The starting design was a 94-residue helical minibinder set against an AP2 domain-containing protein from an unclassified Sarcina.

The target sequence, which may be one domain of that protein: MTAKELQKYFKDHLVPSRLYNMKGGHHKNRICLGWDKNRQEWEVYYSEGKAKIGLMQFDNESEACQRMKEEVSTVMELIYGLKIVS

The starting binder sequence: SFEELVKKIKEMFEEAKQNGNMTLKDYKEILKEMIKLVLEYLKENGSGDEKAEEILEEILEEADGFDDEEVDEVSDRMAFIIVMMKRAMKEKQQ

Predicted complex (target, then binder):
């Protein structure tokens, strides 16, 4: 799974764009997917100001994307009343 | 445990959802309770992430002054922190 495929997955499933950022850095109040050139590692974290909360590092793009998908999905479940009750 | 914390938070969200007549004050109180629970858990288990705790403490201090949009934004921020810290906390306890 690539970052482009993951972004398409989020769009196709109507994941609000305010929940994720595919371009790393300090994009306020979002789960971020980033690349660390110096360490040659992918990063997944929540950006709060300059802080990277819950930072996770991965050797490959697919593992990072899969983890980001899981974390964003879990946040959606928690925010949106968690489960639609029939 | 962390699973119990998440379950308790989910129950509080479900209660708020079922109470369709909740005021802004009521939402603020529920948010404050959830933040206190998360802070207590992080402090007891030594998260090692003082920045997460600092952020939550600041939110708790400011909560009484939030308007509707700020309350909604804070709810999102808390959800992010809970989810991202869950894995880190679980791995430390192993």
């Amino acid at each position: 799974m690539t970052a482009k495929e993951l972004q398409k997955y989020f769009k196709d499933h109507l994941v609000p764009s305010r929940l994720y950022n595919m371009k790393g850095g300090h994009h306020k109040n979002r789960i971020c997917l980033g690349w660390d050139k110096n360490r040659q590692e992918w990063e997944v974290y929540y950006s709060e100001g300059k802080a990277k909360i819950g930072l996770m590092q991965f050797d490959n793009e697919s593992e990072a994307c899969q983890r980001m998908k899981e974390e964003v999905s879990t946040v959606m479940e928690l925010i949106y009343g968690l489960k639609i009750v029939s | 445990s962390f699973e119990e914390l998440v379950k308790k938070i989910k129950e509080m969200f479900e209660e708020a959802k079922q109470n369709g007549n909740m005021t802004l004050k009521d939402y603020k109180e529920i948010l404050k309770e959830m933040i206190k629970l998360v802070l207590e858990y992080l402090k007891e288990n030594g998260s090692g992430d003082e920045k997460a705790e600092e952020i939550l403490e600041e939110i708790l201090e400011e909560a009484d002054g939030f308007d509707d949009e700020e309350v909604d934004e804070v709810s999102d921020r808390m959800a992010f922190i809970i989810v991202m810290m869950k894995r880190a906390m679980k791995e430390k306890q192993q």

Helix 4 of the binder made most of the interface. Its F80 lay among target L19, I31, Y46 and V75, M84 reached target strand residues including V44 and Y45, and A79 and V83 rested on a target helix. D76 and R77 formed salt bridges with target R18 and E48, respectively, while helices 1 and 3 added flanking contacts.

All structures here were computed, and every effect on binding reflects a prediction model's assessment of the interface rather than a measurement. Each variant was made from and compared with the working design, the best one up to that point. Residues belong to the binder unless labelled as the target's.

## Variant 1: F80W/V83R/R87D

Predicted binding was greatly reduced by F80W/V83R/R87D, and the starting design stayed. No reliable pose emerged. Tryptophan may have crowded the site around F80, while arginine put a long, charged chain where V83 had fitted against target E71, T74 and V75. Any relief from removing a positive charge near target R67 was apparently not enough.

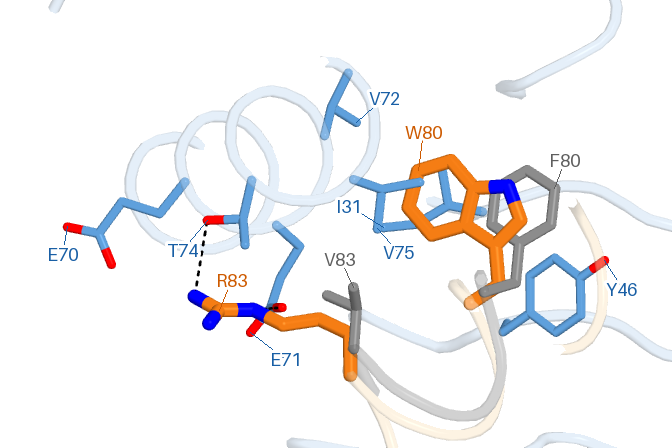
F80W and V83R near target I31, Y46, E71, T74 and V75, with old side chains in gray, new ones in orange and target residues in blue. Only one of the repeated predictions is pictured each time, with dashes for its possible hydrogen bonds; the discussion ignores those that don't recur across predictions.

## Variant 2: K51R/D76Y

K51R/D76Y left predicted binding essentially unchanged and was not kept. On helix 3, R51 still touched target A51 and also reached target I53. Y76 gave up the salt bridge to target R18, but retained target I79, met target L19 and hydrogen-bonded to target K83. These gains and losses may have cancelled out.

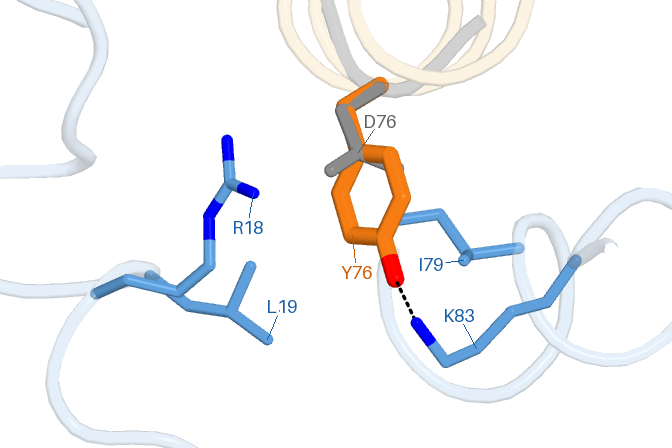
D76Y beside target R18, L19, I79 and K83.

## Variant 3: I55Y/E73S/F80I

I55Y/E73S/F80I was predicted to impair binding severely and was dropped. The binder could not be placed with confidence. Previously, I55 had lain against target E48 and I53, and E73 had only grazed target N29. A bulky tyrosine on helix 3 may have fitted poorly, as may isoleucine, which branches close to the backbone, at position 80.

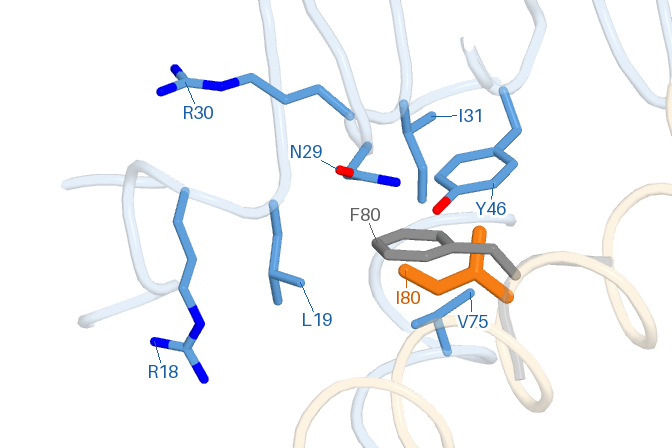
F80I among target L19, N29, I31, Y46 and V75.

## Variant 4: K17T/I81K

With K17T/I81K, predicted binding fell sharply, and the variant was discarded without yielding a trustworthy pose. Threonine was probably too short to repeat the hydrogen bond from K17, on helix 1, to the backbone of target K83. I81 had rested on target Y46, where a lysine could pay a penalty for shedding the water around its charge.

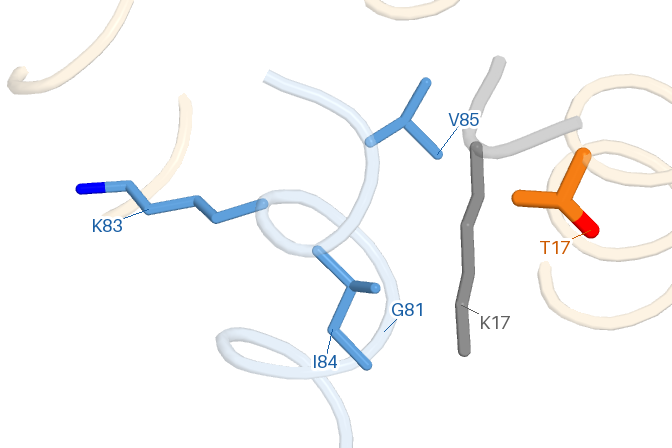
K17T near target G81, K83, I84 and V85.

## Variant 5: F13Y/A79K/M84Q

F13Y/A79K/M84Q strongly reduced predicted binding, so the starting design remained. All three mutations added polarity at largely nonpolar contacts: F13 with target L82, A79 with target L78 and I79, and M84 with target I31, V44 and their neighbours. Lysine also needs far more room than alanine. No dependable pose was available to test these explanations.

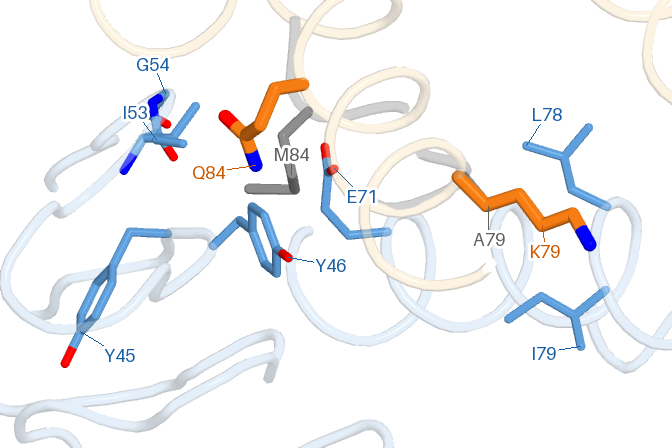
M84Q and A79K with target Y45, Y46, G54, E71, L78 and I79.

## Variant 6: V6F/I55V/D76E

Predicted binding was improved by V6F/I55V/D76E, which became the working design. On helix 1, V6 had made no lasting contact, whereas the larger F6 reached target T74 and L78. V55 kept target E48 but lost target I53. E76 preserved the salt bridge to target R18 and the contact with target I79, and its longer chain added a hydrogen bond to target Y80.

Elsewhere, K17 and D49 gained hydrogen bonds to the target backbone, while I82 and M85 lost contacts. The extra reach at positions 6 and 76 plausibly helped, though neither was tested alone.

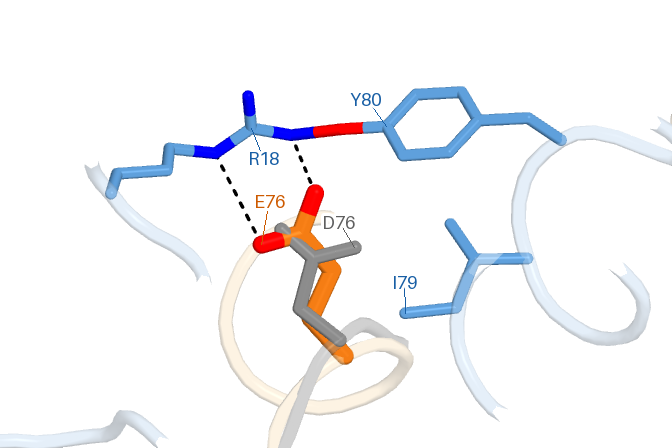
D76E alongside target R18, I79 and Y80.

## Variant 7: A79T/F80Q

A79T/F80Q was predicted to impair binding and was set aside. T79 added target V75 to the alanine's contacts with target L78 and I79. Q80 held on to target Y46 and V75 but lost target L19, R30 and I31, and the salt bridge from R87 to target E70 disappeared. Either lost packing or a polar, branched threonine against nonpolar residues could have been responsible; this pair alone could not tell them apart.

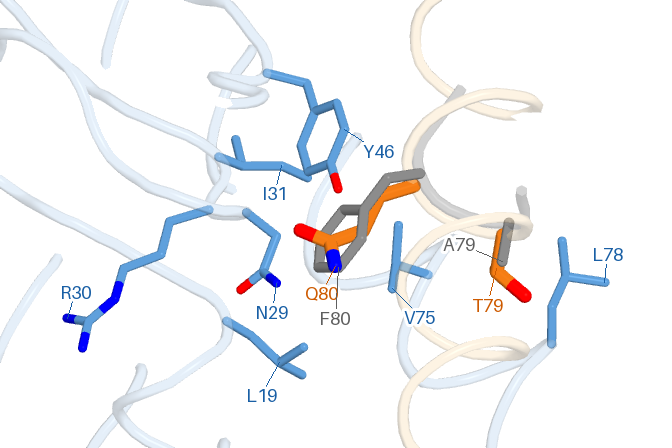
F80Q and A79T amid target L19, I31, Y46, V75 and L78.

## Variant 8: F80Q/A88V

F80Q/A88V improved predicted binding, and both mutations were carried forward. Q80 again retained only target Y46 and V75. Farther along helix 4, V88 reached target G54, where alanine had made no stable contact. Glycine leaves its backbone exposed, which may suit a slightly larger nonpolar partner.

An aromatic ring at position 80 was therefore dispensable in this setting. The contrast with variant 7 suggested that A79T was harmful, A88V helpful, or both.

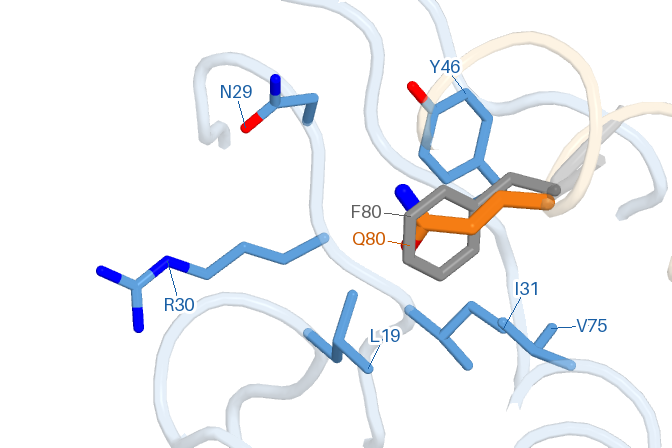
F80Q with target L19, N29, R30, I31, Y46 and V75.

## Variant 9: E76Q/I81F

Predicted binding was reduced with E76Q/I81F, and neither mutation was retained. Neutral Q76 replaced the salt bridge to target R18 with a hydrogen bond, while touching target L19 and I79. F81 kept target I53 but, despite its size, lost target Y46. The salt bridge from K10 to target E77 also went. Weaker charge pairing and a poorer fit at position 81 were both plausible causes.

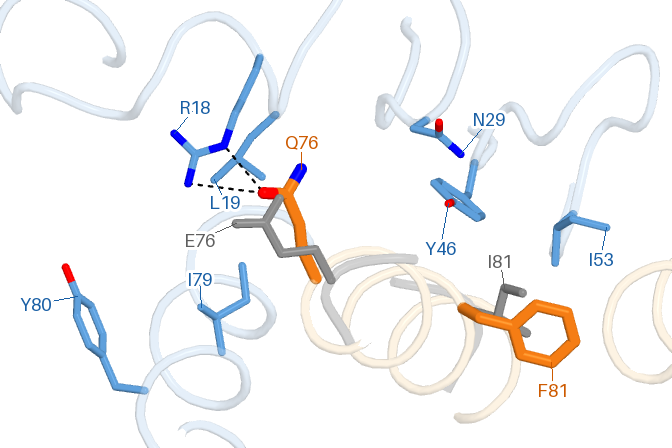
E76Q and I81F near target R18, L19, Y46, I53 and I79.

## Variant 10: R77N/M84F

R77N/M84F caused a large drop in predicted binding and was rejected. No convincing bound arrangement was found. Asparagine lacks the charge that had paired R77 with target E48. A rigid phenylalanine ring may also have been unable to follow flexible M84 into the space among target I31, V44, Y45, G54 and E71.

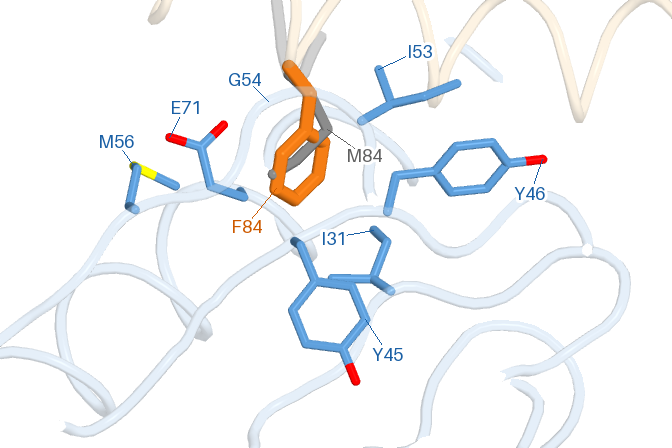
M84F among target I31, Y45, Y46, G54 and E71.

## Variant 11: F13I/D67S

F13I/D67S was predicted to improve binding and became the new working design. On helix 1, F13 had touched target L78, while I13 met target G81 and L82. A16 and M22 gained contacts with target V85, and K17 with target I84, although F6 lost target L78 and K10 lost its salt bridge.

The smaller side chain may have let this region settle against the target's nonpolar C-terminal stretch. Loop position 67 made no persistent contact before or after, but an indirect contribution remained possible.

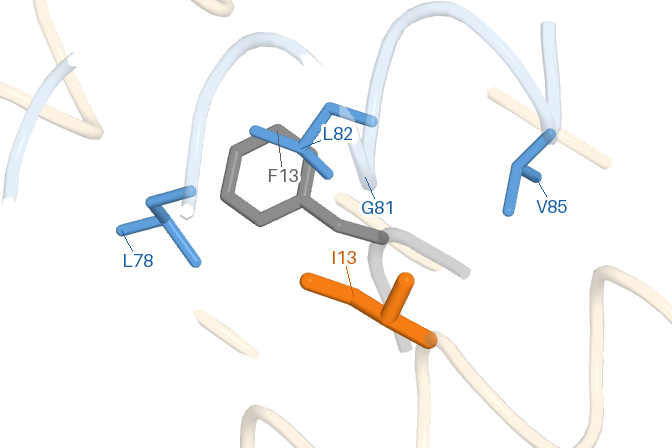
F13I beside target L78, G81, L82 and V85.

## Variant 12: L42V/A52I/A79T

L42V/A52I/A79T greatly reduced predicted binding and was not adopted. Position 42, on helix 2, stayed out of the interface. I52 packed against target I53, which alanine had only brushed, and T79 touched target V75 and I79 as well as target L78. However, A16 and K17 lost target V85 and I84. Added bulk may have displaced helix 1, showing why a local gain needs weighing against the whole interface.

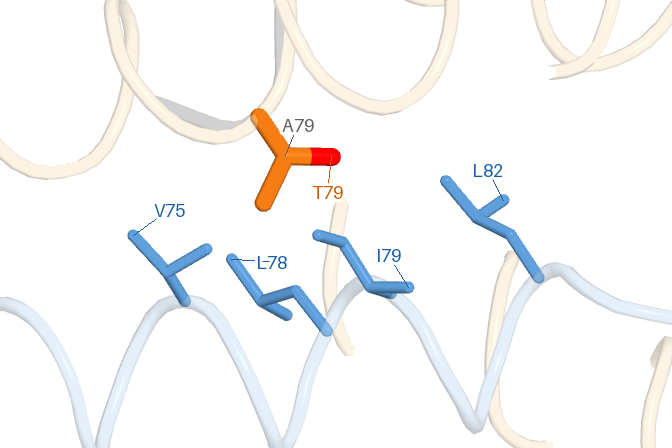
A79T facing target V75, L78, I79 and L82.

## Variant 13: I59T/K92Q

Predicted binding was much weaker with I59T/K92Q, so the working design stood. Neither position, on helices 3 and 4 respectively, consistently touched the target before or after, so their contacts did not explain the result. A16, Y27 and D72 lost partners near the target's C-terminus, perhaps because I59T disturbed the binder's own packing.

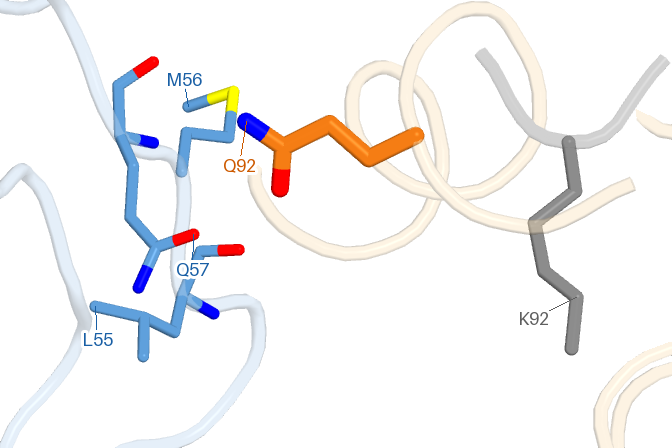
K92Q near target L55, M56 and Q57, with the old binder overlaid on the new pose.

## Variant 14: Y27K/D72S/S75I

Y27K/D72S/S75I was predicted to impair binding heavily and went no further. Y27, on helix 2, had lain against target V85 and S86, D72 had formed a salt bridge with target K83, and S75 had skimmed target L82. None of the replacements held a contact, and I13 and A16 also lost partners there. Release of the target's C-terminal stretch was a likely cause.

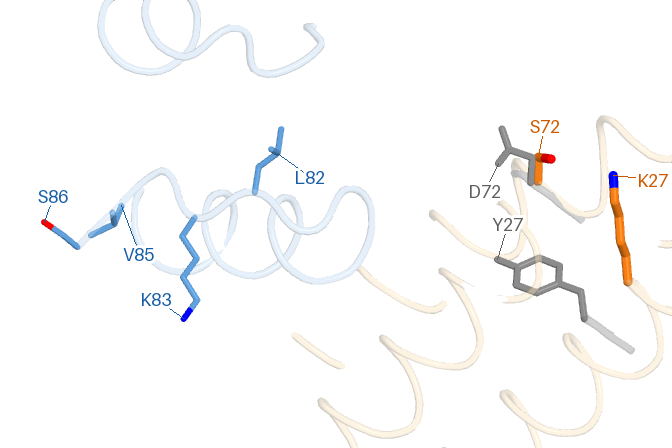
Y27K and D72S with target L82, K83, V85 and S86.

## Variant 15: K17W/E76D/M84V

A steep reduction in predicted binding followed K17W/E76D/M84V, which was discarded. W17 still touched target I84, and D76 still paired with target R18, though it exchanged target I79 for L19. The shorter V84 kept target I31 and picked up target Y46 and I53, but lost target V44, Y45, G54, M56 and E71. That made M84V a reasonable suspect, although A16, M22 and Y27 also let go of target V85.

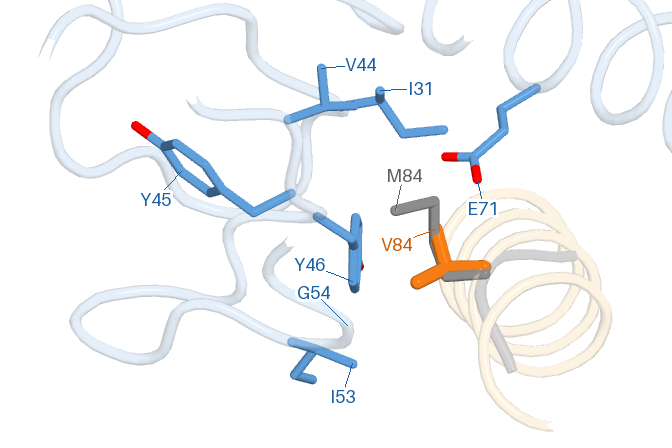
M84V amid target I31, V44, Y45, Y46, I53, G54 and E71.

## Variant 16: Y27T/Q80Y/V83L

Y27T/Q80Y/V83L sharply reduced predicted binding, gave no credible pose and was not kept. Threonine probably could not span the distance to target V85 and S86 as Y27 had. The other mutations enlarged side chains already seated against the target, Q80 on target Y46 and V75, and V83 on target E71, T74 and V75, so crowding was also possible.

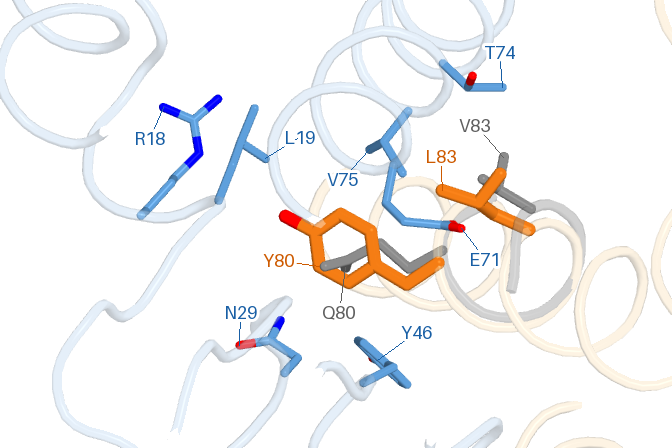
Q80Y and V83L near target L19, Y46, E71, T74 and V75.

## Variant 17: K51T/R87P

K51T/R87P was predicted to weaken binding greatly, leaving the working design in place. T51 kept target A51 and added target I53. R87 had packed against target M56 and formed salt bridges with target E70 and E71, despite the nearby positive charge of target R67. Proline lost all these contacts and, lacking a backbone amide hydrogen, may also have distorted helix 4.

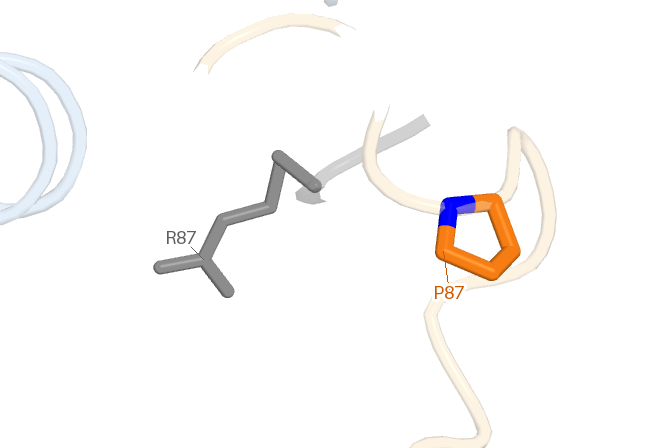
R87P, with the old binder overlaid on the new pose and no target residue close enough to draw.

## The final design

The best design was variant 11, which carried V6F/F13I/I55V/D67S/D76E/F80Q/A88V. Its predicted binding was greatly improved over the start, and its interface was modelled with confidence.

The final binder sequence: SFEELFKKIKEMIEEAKQNGNMTLKDYKEILKEMIKLVLEYLKENGSGDEKAEEVLEEILEEADGFSDEEVDEVSERMAQIIVMMKRVMKEKQQ

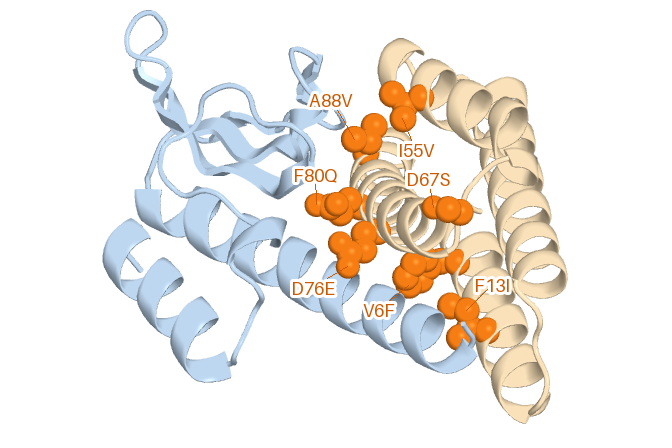
The whole final complex, with the target in pale blue, the binder in pale orange and side chains that differ from the start as orange spheres.

## What this target wants from a binder

Because mutations came in groups, preferences at single positions were inferences. The predictions favored a closely fitted helix 4: small A79 against target L78, medium nonpolar I81 and V83, flexible M84 against the target's strands, and V88 over target G54. Position 80 accommodated phenylalanine or glutamine.

Around this core, they favored complementary charges: D72, E73, E76 and E91 facing target K83, K28, R18 and R67, respectively, R77 facing target E48, and R87 facing target E70 and E71. They also favored F6 on target T74 and a largely nonpolar patch of I13, A16, M22, Y27 and M34 against the target's C-terminal stretch.

The predictions disfavored combinations that put charge at 79, 81 or 83, threonine at 79, or tryptophan, tyrosine or isoleucine at 80. The same held for those that replaced M84 or Y27, removed the charge at 72 or 77, or introduced proline at 87. Even mutations with no target contact could greatly reduce predicted binding, which argued for preserving the fold that holds these surfaces in place.